The target is ureidoglycolate lyase from Paracoccaceae.

Target sequence: MLLKPEPLLPESFAPFGTLIETEDAERCSLGDGHATLYHRLARIDPGEGASAIVSIIRARRWPNRMLERLERHPKSTRTLIPMTTEDWVLVVAHGERPKAEDCRLFHAFGDQGVQYDPGIWHHPLLILTQSQEFLLIERDGAPCEGLEEITLDPPASLPWP

Starting minibinder: MLKELLKKAKSIEEFYFYFLKAFSSFTKELNGGGGPLTRDEKAELFQEGFEILEKIFQEIKEQ

Predicted structure:
Amino acid sequence: MLLKPEPLLPESFAPFGTLIETEDAERCSLGDGHATLYHRLARIDPGEGASAIVSIIRARRWPNRMLERLERHPKSTRTLIPMTTEDWVLVVAHGERPKAEDCRLFHAFGDQGVQYDPGIWHHPLLILTQSQEFLLIERDGAPCEGLEEITLDPPASLPWP
Amino acid sequence: MLKELLKKAKSIEEFYFYFLKAFSSFTKELNGGGGPLTRDEKAELFQEGFEILEKIFQEIKEQ
């Protein structure tokens, strides 16, 4: 099943989480009008027993056209914000045992980040350039601790050469 | 740009990818040249452009 791309919008993304963007955000003027605060774009939830930490992901373009695996973090939010202006792509699904038809593929504009709600399935980062860096806010712990994975059978097809 | 995208793609999968890259470049040029598009304007262009170009691509490929 080839995933059709759709633009990243708050209404269509609402089942999966929150957009990190300035559109429609609460605004506060700072520094006598020389700066604008876009306030409370998302609330970080690291879950009980840990704090939130900041990481950077340096992603390389995905070489495989098949979506075979998804991952999720069942007890915490995961926040991804591009550190460049390039557009990017994300794949999400909700449910306990998602199938290819449950997957949504979103085209994110370069000024959009996302926060996945706890337990939302997602693919590792898809990018349109050869490399791209992302700010990540996640639950503290050993790398990949608490990560759940699922195999899609049959797999989905990605629009990726 | 449009004709190049339709000719360059050999399959529907390649069309989707080339569309994503072309759209990203196109919106960057517009913002630099004429003022920023809003999120909703970009989304509308994305959906309308994708639907139109996908239909044309399928028609060309079937000929």

None of these binders has been made or assayed, so every structure and every effect on binding is a prediction.

The starting design is the first template, the design against which a trial is judged. What happens with F23H and Q47L, given that the binder's F23, in helix 2, lies against target F109 and its Q47, in helix 3, only grazes target P7?

The variant is predicted to bind much more weakly, and no reliable placement on the target emerges. A polar histidine may be a poor partner for the F109 ring, but either substitution could be responsible.

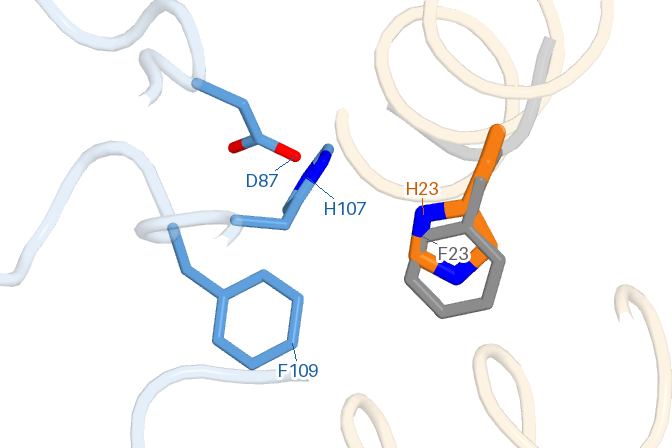
F23H near target D87, H107 and F109, with the old side chain gray, the new one orange and target residues blue. Throughout, dashed lines are the polar contacts of just the one model drawn; a bond that most other predictions lack is treated as absent in the text.

In helix 3, binder R39 rests on target L9, P10, E21 and E23 and forms salt bridges with E21 and D24, while binder F46 covers target P5, E6, P7 and H107. How do R39F and F46I fare?

Predicted affinity falls steeply, leaving the binding geometry uncertain. Phenylalanine cannot pair with acidic side chains, and isoleucine lacks a broad ring to lay over prolines, so both may cost something.

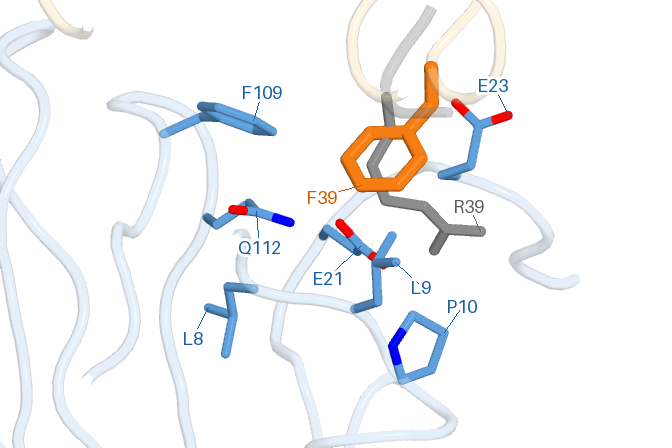
R39F, overlaid on the template's pose, near target L9, P10, E21 and E23.

What follows from E13I and E14D in helix 2, where binder E13 contacts target L2 and binder E14 just brushes target R65?

Predicted affinity is essentially unchanged, and the template stays. I13 touches target L2 and P159, and D14 skims P161. These positions seem to contribute little through their particular side chains.

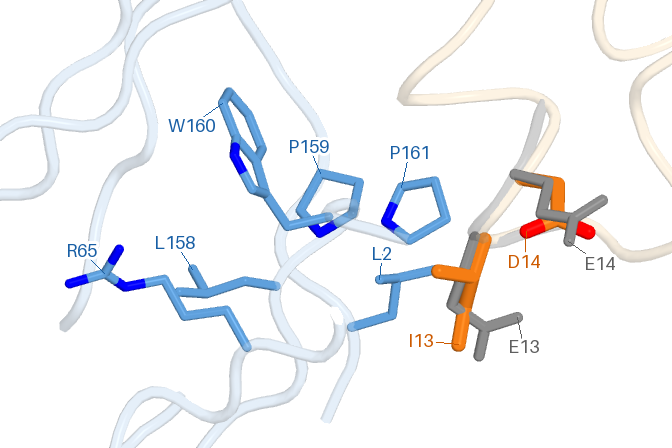
E13I and E14D with target L2, R65, P159 and P161.

Binder A43, in helix 3, sits against target P7 and L9, a turn from F46 on its proline-rich patch. What is the effect of A43L with F46R?

The pair is predicted to destabilize the complex severely, and the binder finds no dependable position. Leucine may crowd a space that fits a methyl group, while arginine brings charge to a largely nonpolar surface.

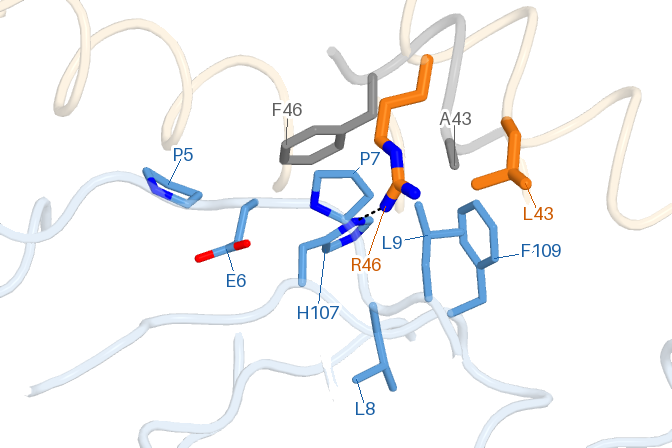
F46R and A43L beside target P5, P7, L9 and H107.

How does the design respond to L20F and A43G, when binder L20 in helix 2 touches target P5 and H107, and A43 touches P7 and L9?

It is far inferior by the score, with no trustworthy model of the complex. A ring may be too bulky at position 20, and glycine both removes the methyl contact and tends to loosen a helix.

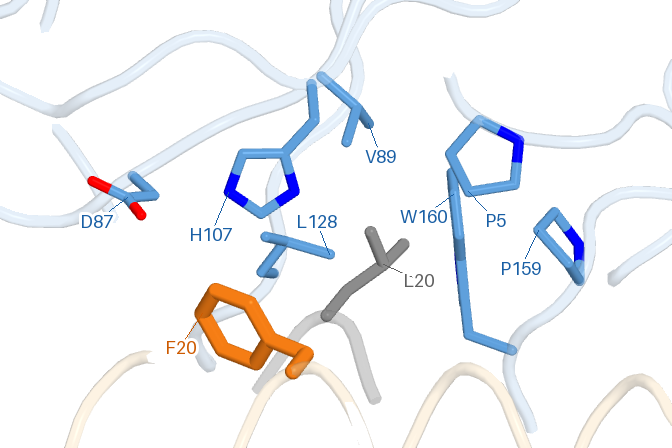
L20F among target P5, V89, H107 and L128.

Binder S24, in helix 2, hydrogen-bonds to target D87, and binder E13 leans on target L2. What do E13W and S24Y do?

Together they are predicted to weaken binding greatly, and the binder's placement becomes doubtful. Tyrosine probably cannot reproduce the close approach of serine to D87, though the large tryptophan could also interfere.

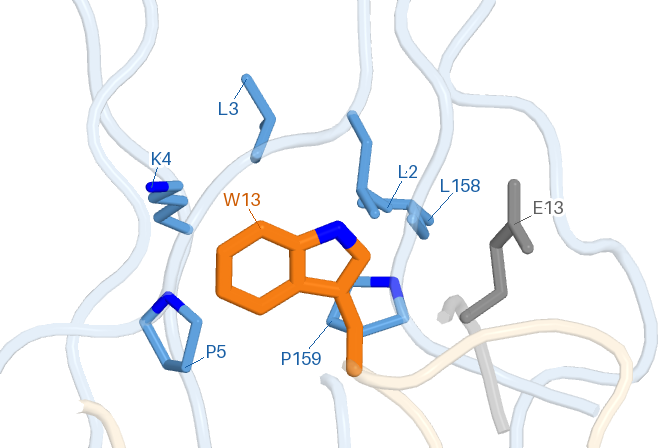
E13W, overlaid on the template's pose, near target L2, K4 and P159.

What about A43P alone, at the binder alanine that nestles against target P7 and L9?

Predicted affinity drops sharply, and no convincing complex forms. Proline lacks the backbone NH that a helix needs, so it likely distorts helix 3 in the middle of its binding face.

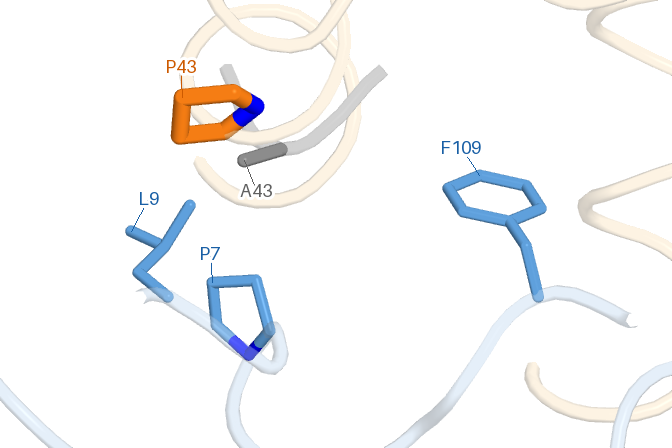
A43P next to target P7, L9 and F109.

Binder F23 meets target F109, and binder R39 bridges to target E21 and D24. Where do F23M and R39K lead?

This variant is predicted to bind more weakly. M23 makes no lasting contact with the target. K39 keeps the salt bridges and adds a hydrogen bond to target E23 involving the backbone, and binder F17 gains target L128. The lost ring contact is a plausible cause, but lysine may also be a poorer fit than arginine.

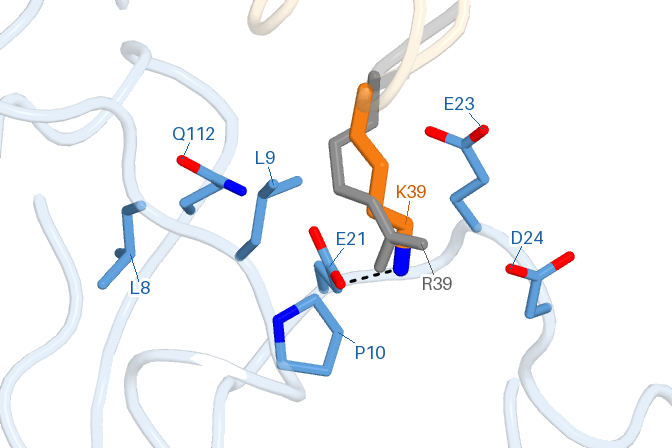
R39K with target L9, P10, E21, E23 and D24.

Binder Y16, in helix 2, spreads across target L2, L3, K4, P5 and P159. What comes of Y16R?

This single substitution is predicted to destabilize the complex greatly, leaving no clear binding mode. The flat ring probably suits these leucines and prolines better than a flexible, charged chain, which would also sit near the target's positive K4.

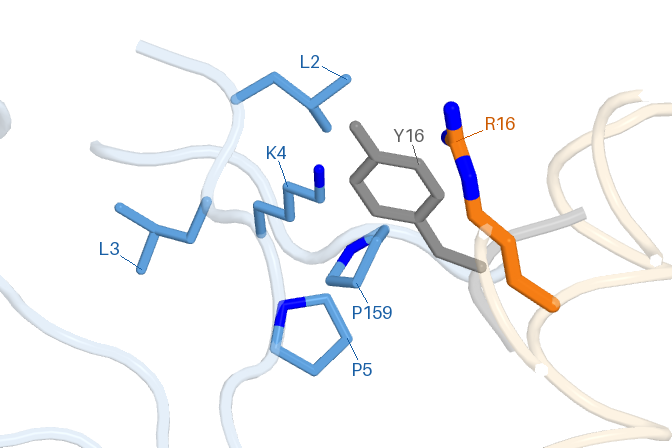
Y16R against target L2, L3, K4, P5 and P159.

How does E13L, at the binder's contact with target L2, combine with R39F, at its salt bridges to target E21 and D24?

The combination ranks far below the template by the score, and its geometry is unresolved. R39F has now accompanied a large decline with different partners, while position 13 tolerated isoleucine, so the missing positive charge is the likelier cause.

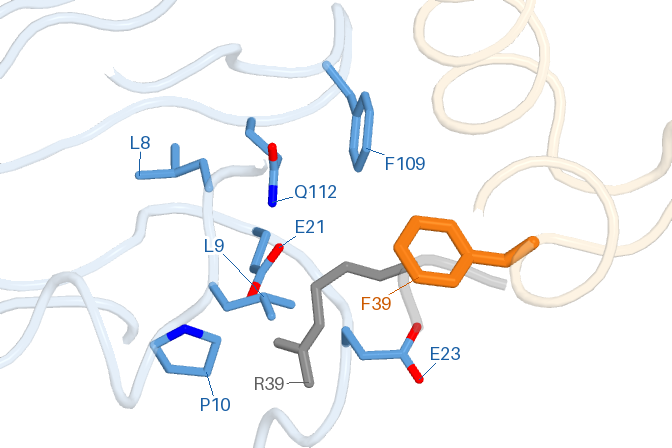
R39F, overlaid on the template's pose, with target L9, E21, E23 and F109.

What results from E13A and L20Q, where binder E13 touches target L2 and binder L20 lies on target P5 and H107?

Predicted affinity rises, and this design becomes the template. A13 still touches L2. Q20 keeps leucine's contacts, reaches target L128 and hydrogen-bonds to H107. Elsewhere, binder F17 gains target R61 and L128 and binder E14 gains P161, while I12 eases off L2 and S24 loses a hydrogen bond to D87. An amide that can pair with histidine is an appealing explanation, though this trial cannot separate the two substitutions.

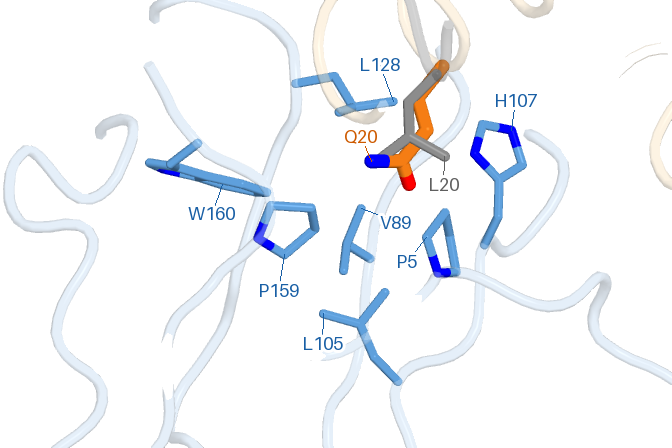
L20Q with target P5, H107 and L128.

In the new template, binder F17 in helix 2 lies among target R61, L128, W160 and P161, and binder A43 meets target P7, L9 and F109. How do F17Q and A43I perform?

Binding is predicted to be much weaker, with no credible arrangement of the two chains. Glutamine gives up an aromatic surface facing tryptophan and proline, and branched isoleucine may not fit alanine's space. Every variant so far that alters A43 has a much lower predicted affinity.

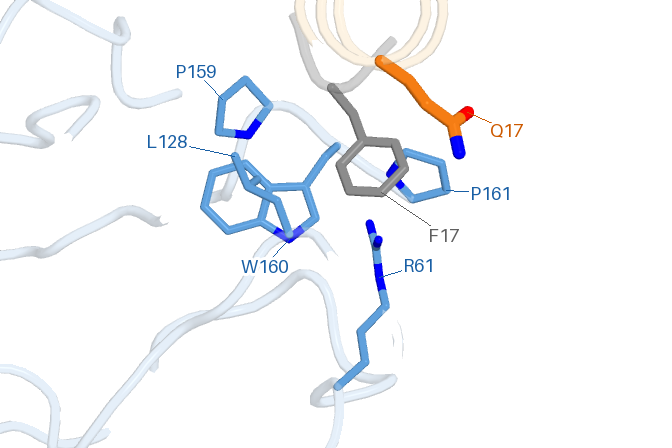
F17Q among target R61, L128, W160 and P161.

Binder I12, in helix 2, now makes only glancing contact with target L2, while binder Y16 covers target L2, K4, P5 and P159. What happens with I12K and Y16K?

Predicted affinity falls a long way. Neither lysine holds onto the target, binder A13 leaves L2, and binder K21 and S24 lose their hydrogen bonds to the backbone of target L128 and D87. Together with Y16R, this suggests that the tyrosine helps seat all of helix 2.

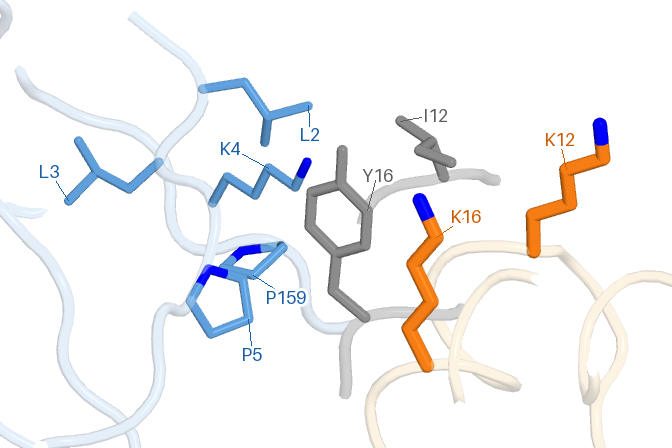
Y16K and I12K near target L2, K4, P5 and P159.

What does F50L do in helix 3, where the binder's phenylalanine rests on target K4 and P5?

It is predicted to stabilize the complex and is carried forward in the template. L50 keeps K4 but no longer touches P5, so the contacts do not explain the gain. A smaller side chain may simply settle more easily at this edge.

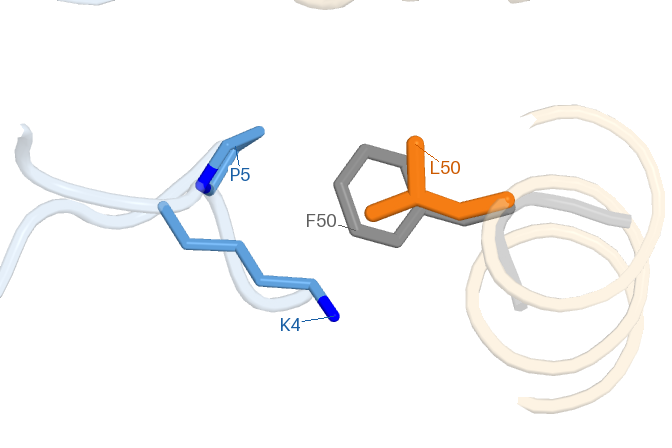
F50L beside target K4 and P5.

Binder F23 still faces target F109, and binder R39 now touches F109 as well as its acidic partners. What is the effect of F23Y with R39K?

The design is inferior by the score. Y23 keeps F109 and adds target H107. K39 retains the salt bridges and again hydrogen-bonds to target E23, but loses F109. Binder K21 stops resting on target L128, and S24 trades its bond to the D87 backbone for another to the same residue. Both lysine variants decline, which hints that arginine offers more than charge, although position 23 changes in both.

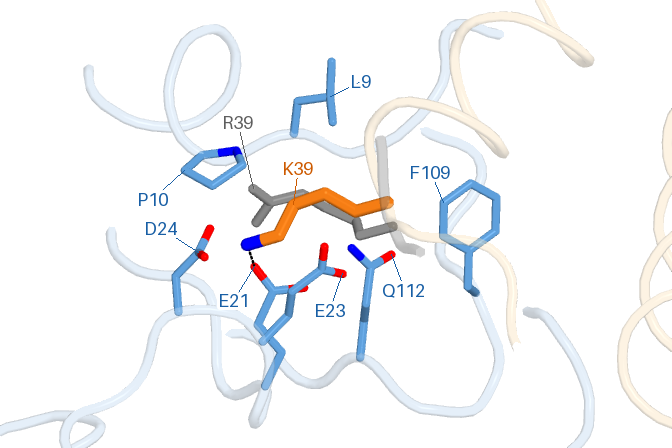
R39K with target E21, E23, D24 and F109.

How do A13S and R39E turn out, with binder A13 on target L2 and binder R39 paired with target E21 and D24?

They are predicted to destabilize the complex heavily, and the binder has no well-defined position. Glutamate among the target's E21, E23 and D24 should replace attraction with repulsion, which probably matters more than the serine.

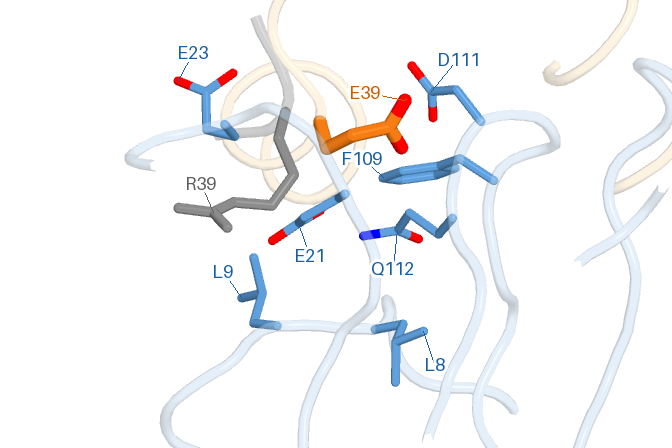
R39E, overlaid on the template's pose, near target L9, E21, E23 and D111.

What changes with I12L, at the binder residue that only skims target L2?

Predicted affinity holds about level, so the template is kept. L12 lies more fully against L2, but this peripheral contact appears to be worth little.

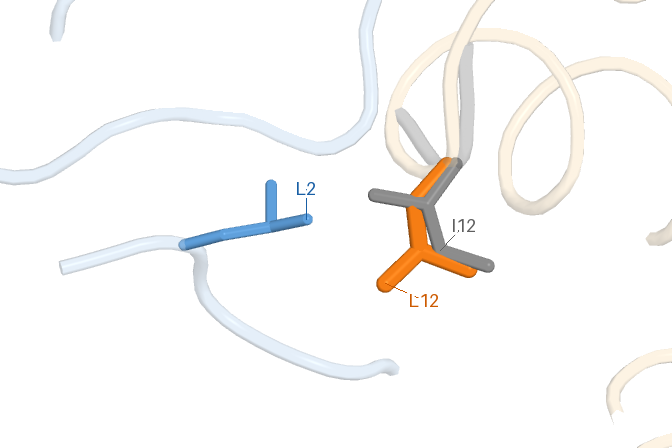
I12L next to target L2.

What happens when A13E returns glutamate to the binder position that touches target L2?

The variant is about equal by the score, and the template retains alanine. E13 contacts target L2 and P159, while binder Y16 loses P159 and K21 loses its packing against L128. Since the reversal costs so little, L20Q probably supplied most of the earlier gain.

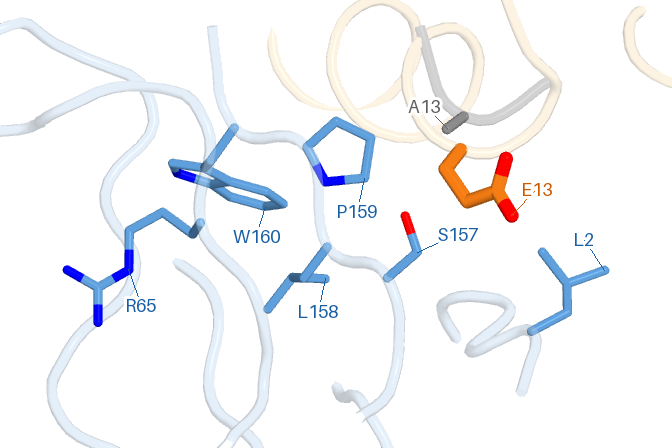
A13E near target L2, R65 and P159.

The best design carries E13A, L20Q and F50L. It is predicted to bind much more tightly than the starting design, and its interface is modelled with confidence.

Final sequence: MLKELLKKAKSIAEFYFYFQKAFSSFTKELNGGGGPLTRDEKAELFQEGLEILEKIFQEIKEQ

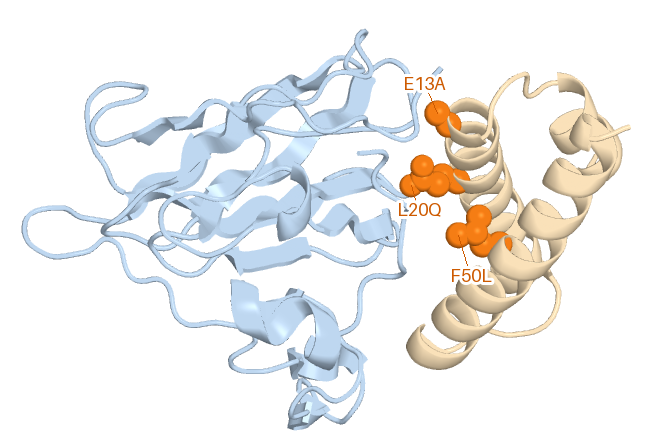
The final complex, with the target pale blue, the binder pale orange and side chains that differ from the start as orange spheres.

The predictions favor a binder that covers this target's proline-rich loops with aromatic rings: Y16 over target L2, K4, P5 and P159, F17 against W160 and P161, F23 on F109, and F46 over P5, P7 and H107. Only Y16 was changed alone, so its case is the firmest. Among the rings, they favor glutamine at binder position 20 to hydrogen-bond with target H107, a small serine at 24 beside D87, alanine at 43 against P7 and L9, and leucine over phenylalanine at 50.

They also favor arginine at binder position 39, facing target E21 and D24. The salt bridges from binder K42 to target D111 and from binder E54 to target K4 persist but were never varied, and binder positions 12 to 14 allow some latitude. The predictions argue against a long, positive side chain in place of Y16, a nonpolar or acidic residue at 39, proline within helix 3 and, less certainly, added bulk at 20, 24 or 43.